Student: What makes this site a hard chemical problem?

Tutor: It is mixed. The site lies mostly on strands, where greasy methionine and aromatic side chains sit close to acidic, basic and neutral polar ones. A binder has to cover the greasy part without leaving charges unpaired. The target is a DUF1934 domain-containing protein from Negativicutes. Every structure and every verdict here comes from a model's prediction; nothing has been measured in a laboratory.

Student: These are the two chains at the outset.
Target sequence: MKNVVVTIIGTQKDEQKEESRIELITLGRCYSKNGVNYILYKDSEISGLEGVTTMLKVYDKQVTLVRTGSVEHKQDFRLGEKSRSAYVTPYGTMQMSIVTNSLEITSDSITGIKDLDISYELEMNGQWQSANTLSISIREESKRGY
Starting binder: MTLEEALEEMKEFYKNSSMYKVVEEAIRALKNGEKIAEKILIRLLSYDVVFEEFSQSEIKEIFKYREEN

Predicted starting complex, target first:
Amino acid sequence: MKNVVVTIIGTQKDEQKEESRIELITLGRCYSKNGVNYILYKDSEISGLEGVTTMLKVYDKQVTLVRTGSVEHKQDFRLGEKSRSAYVTPYGTMQMSIVTNSLEITSDSITGIKDLDISYELEMNGQWQSANTLSISIREESKRGY
Amino acid sequence: MTLEEALEEMKEFYKNSSMYKVVEEAIRALKNGEKIAEKILIRLLSYDVVFEEFSQSEIKEIFKYREEN
Repeated sequence: MKNVVVTIIGTQKDEQKEESRIELITLGRCYSKNGVNYILYKDSEISGLEGVTTMLKVYDKQVTLVRTGSVEHKQDFRLGEKSRSAYVTPYGTMQMSIVTNSLEITSDSITGIKDLDISYELEMNGQWQSANTLSISIREESKRGY
Repeated sequence: MTLEEALEEMKEFYKNSSMYKVVEEAIRALKNGEKIAEKILIRLLSYDVVFEEFSQSEIKEIFKYREEN
């Protein structure tokens, strides 16, 4: 496993074309096994707070996002396909579907994955919610003179 | 934490996003003794699914309200 800095940028655009954007920068770990690249990070701090651990499984033409902890969610992203999932919390469950409109994966010799860019349509409980993007950038955790 | 308190926290964090309007509508409904529309509650939850920004307390209050109303 390598220690990495994970930058996550997400956007959500509703039917009125109003956009929301979030940027998260966090520490994570990456490794490769059997031709699959894994990126692991925690959404909340370990210091006495229970949180969600996120794992990205990056295949040649698919990304699988797995969240575990206080939320359970497994979502496949395959170009041009509708994929169903459930977003499970202790307080309730939301049925989800996504349609992946684009999926771009950039490799790196050190981290396995350098960049991941996904655009998709989100549907919850049978109702279209938004057009979304997810951009994930990975760099090795080290000082390089900046 | 009450639902109104959770929504007021969300309002402060989202002043510069489309979510602000969704949170404002939810607060307006509560303060007027009205029910928050189901589509507003689903839109709030979609934000957590996409961005993972809500605390567990905030998620809890939204689901609780939805179930009770």
The starting binder is our first template. Round one is Lys64Asp, on the binder's helix 4. Lys64 has no steady contact with the target. Does reversing its charge matter?

Tutor: The edit is predicted to be deleterious, so the template stays as it is. The model no longer places the binder confidently, so there are no new contacts to read. Since Lys64 touches nothing steadily, the contacts don't explain the result.

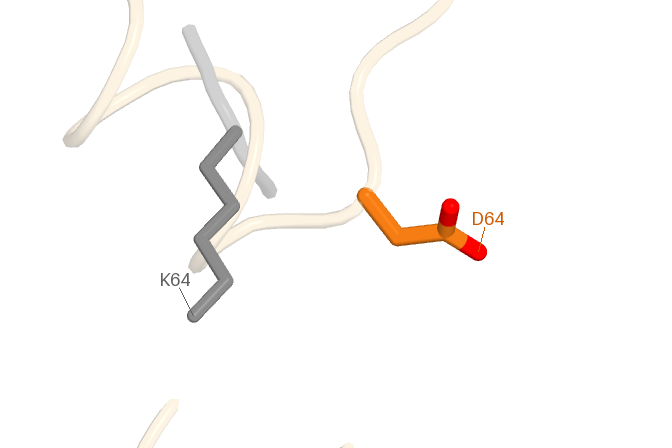
Close-up of Lys64Asp laid onto the earlier design's pose, with the old side chain gray and the new one orange; no target residue (blue elsewhere) is close enough to be drawn. Only one of the repeated predictions is pictured each time, with dashes for its possible hydrogen bonds; the text counts only contacts that most of the models share.

Student: Next is Arg43Leu/Tyr47Ala/Arg66Met. On helix 3, Arg43 forms salt bridges with the target's Asp14 and Glu15, and Tyr47 packs against Ser20. On helix 4, Arg66 only grazes Met94 and Asn125.

Tutor: The triple edit comes out behind in the prediction, and none of it is kept. Again the model gives no reliable placement. Leucine can't pair with acids as arginine does, which probably hurts, but the three edits can't be separated.

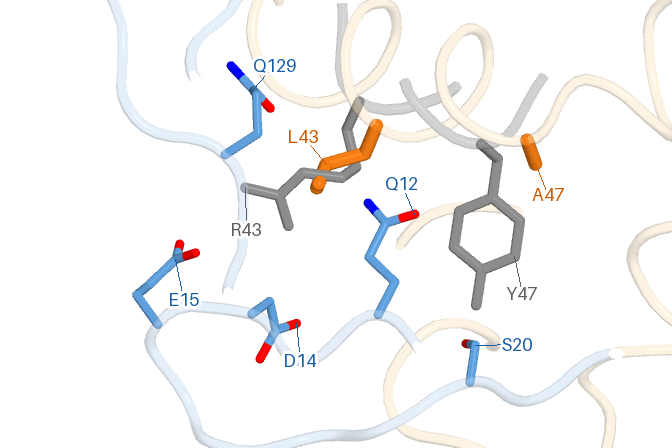
Close-up of Arg43Leu and Tyr47Ala laid onto the earlier design's pose, near target residues Gln12, Asp14, Glu15, Ser20 and Gln129.

Student: Now Glu53Val, in the loop after helix 3. Glu53 lies against the target's Ile22.

Tutor: This one is expected to enhance affinity, and Val53 joins the template. It still packs on Ile22, while Ser46 of the binder loses its contact with Gln129. The likely reason is polarity: valine is a better partner for isoleucine than a charged glutamate.

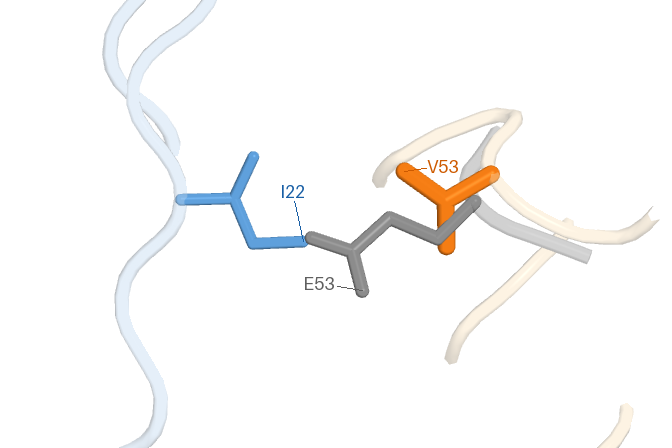
Close-up of Glu53Val beside target residue Ile22.

Student: The same loop then takes Glu52Asn/Ser55Thr. Glu52 has a salt bridge with the target's Arg67 and a hydrogen bond to Thr54, but it also sits near Asp43, another acid. Ser55 touches nothing steadily.

Tutor: The pair is predicted to be beneficial, and both edits are carried forward. Asn52 gives up the salt bridge, hydrogen-bonds to Asp43 and packs on Asp43 and Val52. Thr55 still has no steady contact. Relief from the clash of like charges may outweigh the lost salt bridge, though the round doesn't isolate either edit.

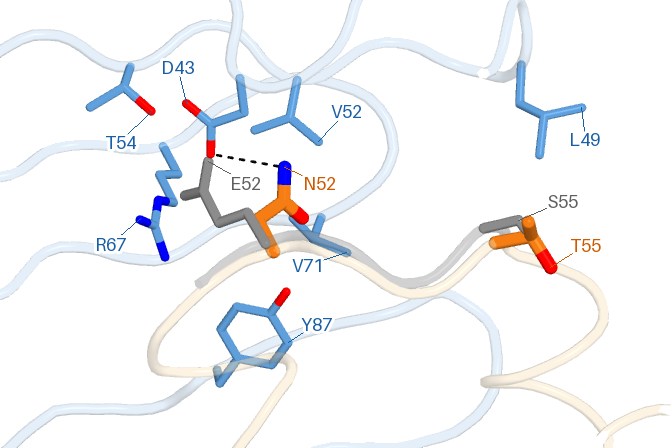
Close-up of Glu52Asn and Ser55Thr, with target residues Asp43, Leu49, Val52, Thr54, Arg67, Val71 and Tyr87.

Student: Asp48Gln is next, on helix 3. Asp48 hydrogen-bonds to the target's Tyr87 and packs against it.

Tutor: With glutamine there, the design is expected to be a stronger binder, so Gln48 enters the template. It keeps both contacts with Tyr87, while Val50 loses a backbone hydrogen bond to Arg67. The contacts don't account for the gain; a longer, uncharged side chain may simply suit the tyrosine better.

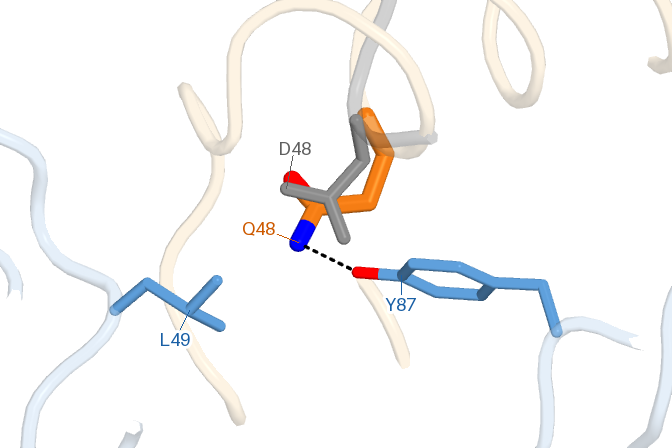
Close-up of Asp48Gln near target residues Leu49 and Tyr87.

Student: Then Val53Ser/Lys60Gly. Val53 now makes only light contact with the target's Ile22 and Ser47. Lys60, on helix 4, packs on Tyr91.

Tutor: Computed affinity drops, and the template keeps Val53 and Lys60. Ser53 has the same light contacts as before, whereas Gly60 is left just grazing Tyr91. Glycine has no side chain to cover a tyrosine, a plausible cause, but serine's share is unknown.

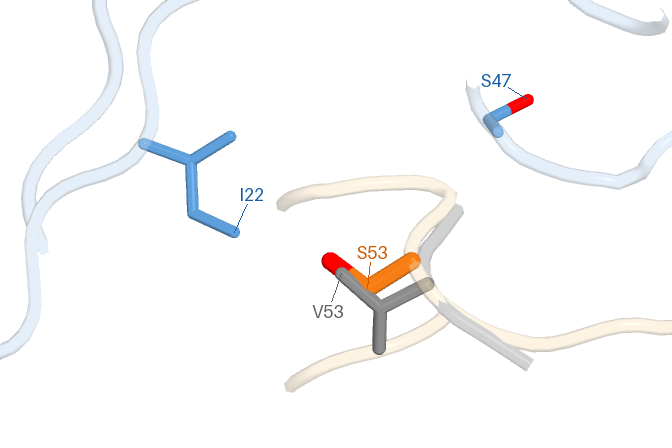
Close-up of Val53Ser near target residues Ile22 and Ser47.

Student: What about Met10Leu/Tyr47Ala/Gln56Asp? Met10, on helix 1, has no steady contact. Tyr47 packs on the target's Gln12, and Gln56, on helix 4, hydrogen-bonds to Ser70.

Tutor: The triple edit is predicted to be neutral, and the template doesn't change. Asp56 swaps Ser70 for a hydrogen bond and packing with Tyr91, while Ala47 only brushes Gln12. Elsewhere, Phe13 gains Ile22, Asn52 gains Arg67 and Thr55 gains Gly48, but Ser18 loses a hydrogen bond to Ser20 and Lys21 loses its salt bridge with Glu18. Gains and losses may roughly cancel.

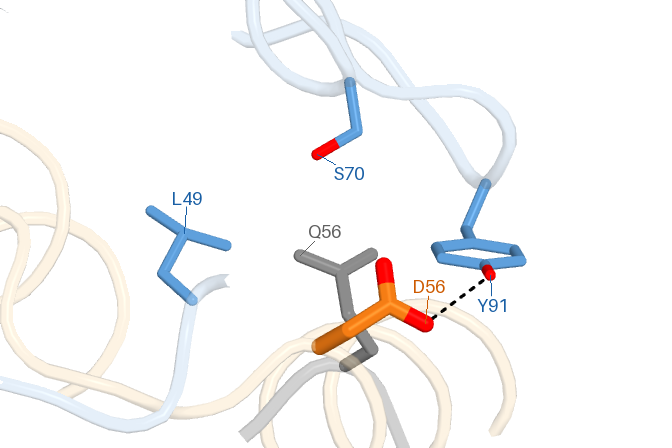
Close-up of Gln56Asp from this triple edit, with target residues Leu49, Ser70 and Tyr91.

Student: Gln56Asp returns in new company: Ser18Gly/Glu25Lys/Gln56Asp. Ser18, at helix 2, packs on the target's Glu18 and hydrogen-bonds to Ser20. Glu25 has no steady contact, and Gln56 again bonds to Ser70.

Tutor: This set comes out ahead in the prediction, and all three edits are adopted. Gly18 forms a backbone-to-backbone hydrogen bond with Glu19, Asp56 again bonds to and packs on Tyr91, and Lys25 still touches nothing steadily. Asp56's polar link to the tyrosine may help, but no single edit can claim the gain.

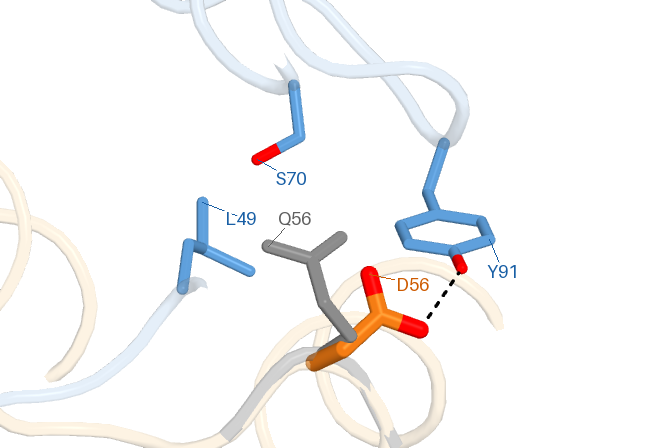
Close-up of Gln56Asp from the edit with Ser18Gly and Glu25Lys, with target residues Leu49, Ser70 and Tyr91.

Student: Arg43Tyr stands alone. Arg43 now has salt bridges with the target's Asp14 and Glu15, and both packs on and hydrogen-bonds to Gln129.

Tutor: Tyrosine is expected to reduce affinity, so Arg43 stays. Tyr43 packs on Asp14, but the salt bridges and the hydrogen bonds to Gln129 are gone, and Val53 loses its packing on Ile22. An uncharged ring probably can't replace a positive charge facing two acids.

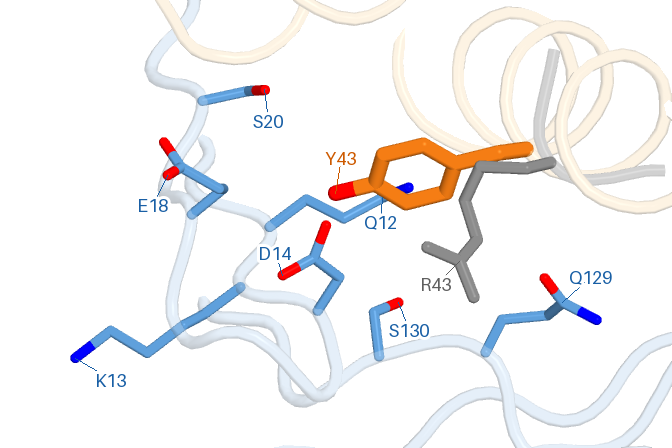
Close-up of Arg43Tyr among target residues Gln12, Lys13, Asp14, Glu18, Ser20, Gln129 and Ser130.

Student: Consider Asn16Gly/Val49Ala. Asn16, in a loop, has no steady contact. Val49, on helix 3, packs on the target's Tyr87, Met96 and Met124, and its backbone bonds to Arg67.

Tutor: The prediction sees no real difference, and the pair isn't carried forward. Ala49 keeps everything except Met124, which Ile42 and Ser46 now reach instead. That cover from neighbors may offset the smaller side chain.

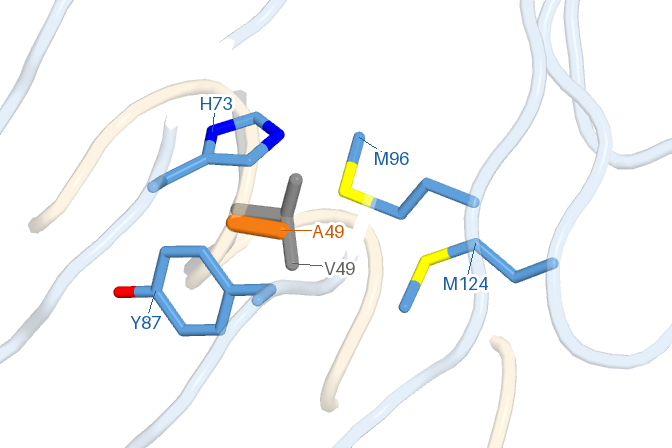
Close-up of Val49Ala, with target residues His73, Tyr87, Met96 and Met124.

Student: Next, Val53Leu/Lys60Met. Val53 packs on the target's Ile22, and Lys60 on Tyr91.

Tutor: The result is predicted to be strongly deleterious, and the template is untouched. Both new side chains keep their old partners, yet the whole pose shifts. Arg43 loses its salt bridge with Glu15 and its hydrogen bonds to Gln129. Leucine's extra size may contribute, but the pair leaves that open.

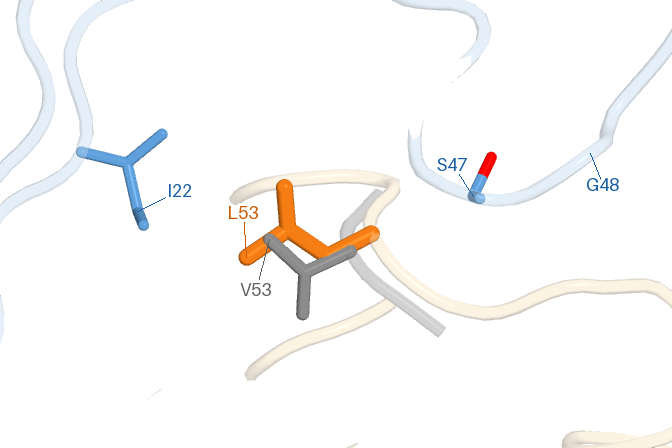
Close-up of Val53Leu near target residues Ile22, Ser47 and Gly48.

Student: Val49Leu/Lys60Arg makes both side chains larger. Val49 covers the target's Tyr87, Met96 and Met124; Lys60 lies on Tyr91.

Tutor: It is expected to be a weaker binder, so neither edit is kept. Leu49 holds its contacts and adds Met94, and Arg60 still packs on Tyr91. But Gly18 loses its backbone bond to Glu19, and Lys21 its salt bridge with Glu18. Fitting in the added bulk may cost contacts elsewhere.

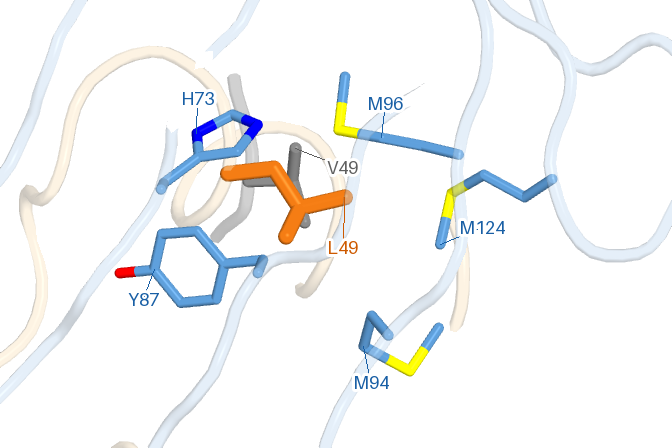
Close-up of Val49Leu, with target residues His73, Tyr87, Met94, Met96 and Met124.

Student: Ser46Met/Asn52His is next. Ser46, on helix 3, hydrogen-bonds to the target's Gln12 and packs on Gln129. Asn52 hydrogen-bonds to Asp43.

Tutor: A large loss is predicted, and both residues stay as they were. That is striking, because contacts multiply: Met46 packs on Met94, Leu122 and Met124, and His52 bonds to Asp43, Arg67 and Tyr87. What disappears is Ser46's bond to Gln12 and Arg43's to Gln129. Leaving polar groups unpaired could be the cost.

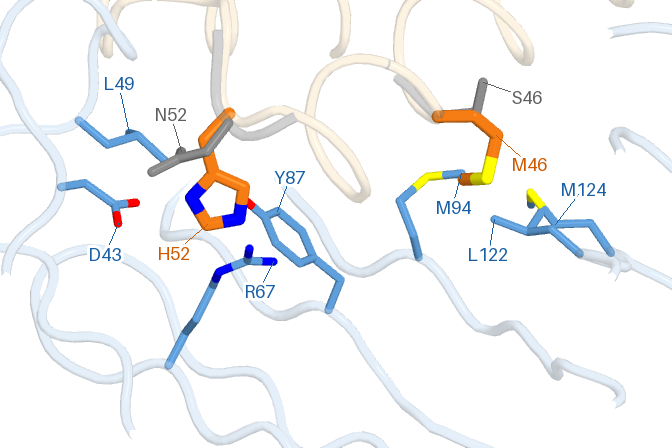
Close-up of Ser46Met and Asn52His, with target residues Asp43, Leu49, Arg67, Tyr87, Met94, Leu122 and Met124.

Student: Then Met19Ile/Phe63His. Met19, on helix 2, bonds to the target's Ser20 through its backbone. Phe63, on helix 4, packs on Tyr91, Gly92 and Met94.

Tutor: The double edit falls behind in the prediction and is dropped. Ile19 keeps the backbone bond and also packs on Ser20, and His63 touches the same three residues as Phe63. Histidine is more polar than phenylalanine, so it may suit Met94 less, though Ile19 could share the blame.

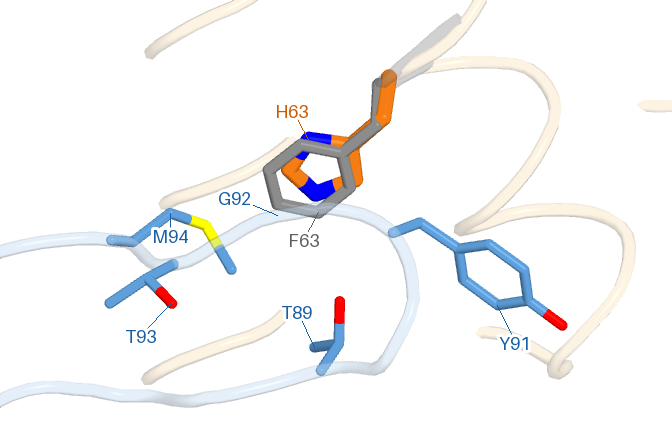
Close-up of Phe63His, with target residues Thr89, Tyr91, Gly92, Thr93 and Met94.

Student: Tyr47Asp/Glu67Lys follows. Tyr47 packs on the target's Gln12. Glu67, on helix 4, has no steady contact.

Tutor: Predicted affinity improves, and both edits enter the template. Asp47 hydrogen-bonds to Gln12 and Ser20, and Arg43 gains a hydrogen bond to Ser20. Gly18 loses its bond to Glu19, and Lys67 touches nothing steadily. A small polar acid probably suits these polar partners better than a bulky ring.

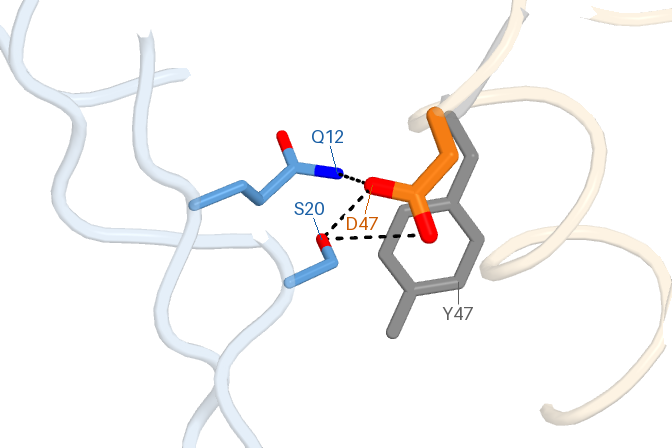
Close-up of Tyr47Asp beside target residues Gln12 and Ser20.

Student: Met19Ile/Asp47Ala tests that position. Met19 now packs on the target's Glu18, and Asp47 bonds to Gln12 and Ser20.

Tutor: The pair is predicted to be far weaker, and the template holds. Ala47 only skims Gln12, and Arg43 loses its bond to Ser20. Ile19 trades Glu18 for a backbone bond to Ser20. Alanine can't hydrogen-bond through its side chain, a likely part of the loss.

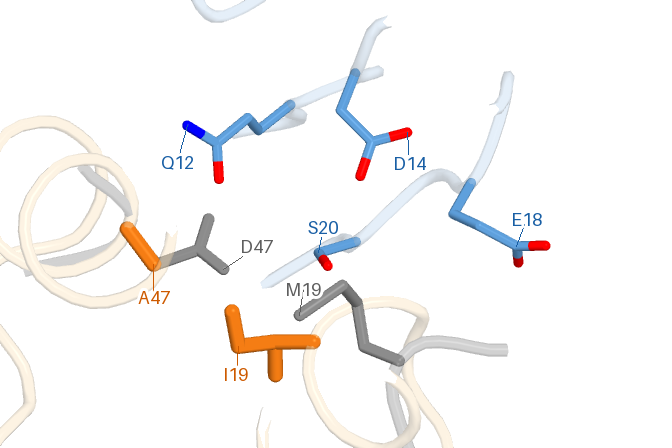
Close-up of Met19Ile and Asp47Ala, with target residues Gln12, Asp14, Glu18 and Ser20.

Student: And Asp47Ala by itself, with the same two bonds at stake?

Tutor: Alone, it is still predicted to be deleterious, so Asp47 remains. Ala47 merely grazes Gln12, and Arg43 again loses Ser20, although Phe13 gains Ile22. This isolates the position: the aspartate's polar bonds appear to matter.

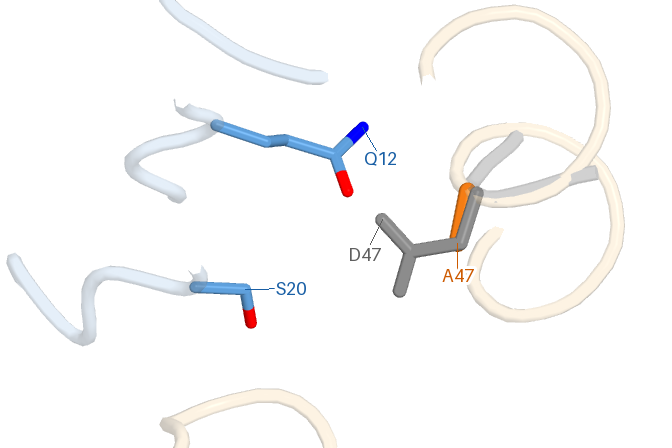
Close-up of Asp47Ala beside target residues Gln12 and Ser20.

Student: Lys35Ile/Arg43Lys/Asp47Ala combines it with others. Lys35, in a loop, has no steady contact. Arg43 forms a salt bridge with the target's Asp14 and hydrogen-bonds to Ser20 and the backbone of Glu18. Asp47 is as before.

Tutor: This too is expected to reduce affinity, and nothing is adopted. Lys43 keeps its charge, pairing with Asp14 and Glu15, but loses both hydrogen bonds. Ala47 barely reaches Gln12, and Ile35 touches nothing steadily. Since Asp47Ala loses alone, the round says little about lysine itself.

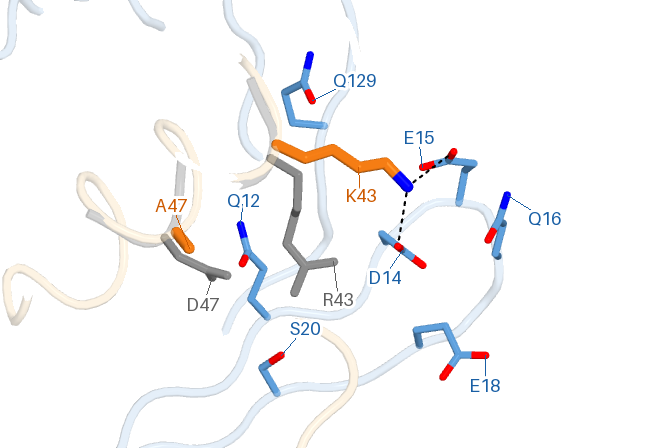
Close-up of Arg43Lys and Asp47Ala, with target residues Gln12, Asp14, Glu15, Gln16, Glu18, Ser20 and Gln129.

Student: So which design finishes best?

Tutor: The template from the Tyr47Asp/Glu67Lys round, predicted to be far better than the starting binder.
Final binder: MTLEEALEEMKEFYKNSGMYKVVEKAIRALKNGEKIAEKILIRLLSDQVVFNVFTDSEIKEIFKYRKEN

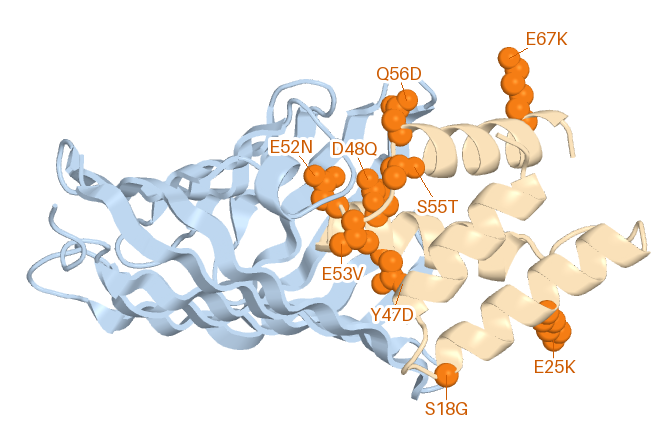
The whole final complex, with the target pale blue, the binder pale orange, and the side chains that differ from the start as orange spheres.

Student: What does this target want from a binder?

Tutor: The predictions favor a helix 3 that is polar at one end and greasy further along. Position 43 wants arginine to face Asp14 and Glu15: tyrosine loses alone, and leucine and lysine lose in company. Position 47 favors aspartate for Gln12 and Ser20, and position 48 favors glutamine against Tyr87. Position 49 suits a mid-sized greasy residue: valine holds, alanine looks tolerable and leucine doubtful.

In the loop, valine at 53 beats glutamate against Ile22, while asparagine at 52 seems to suit Asp43. On helix 4, Phe63 and Lys60 cover Tyr91, and every replacement tried there loses, though always in company. Asp56 probably helps by bonding to Tyr91.

What to avoid is an acid near Asp43, the loss of Arg43's charge, and greasy bulk where a small polar residue such as Ser46 already has a partner. More contacts don't guarantee a better prediction.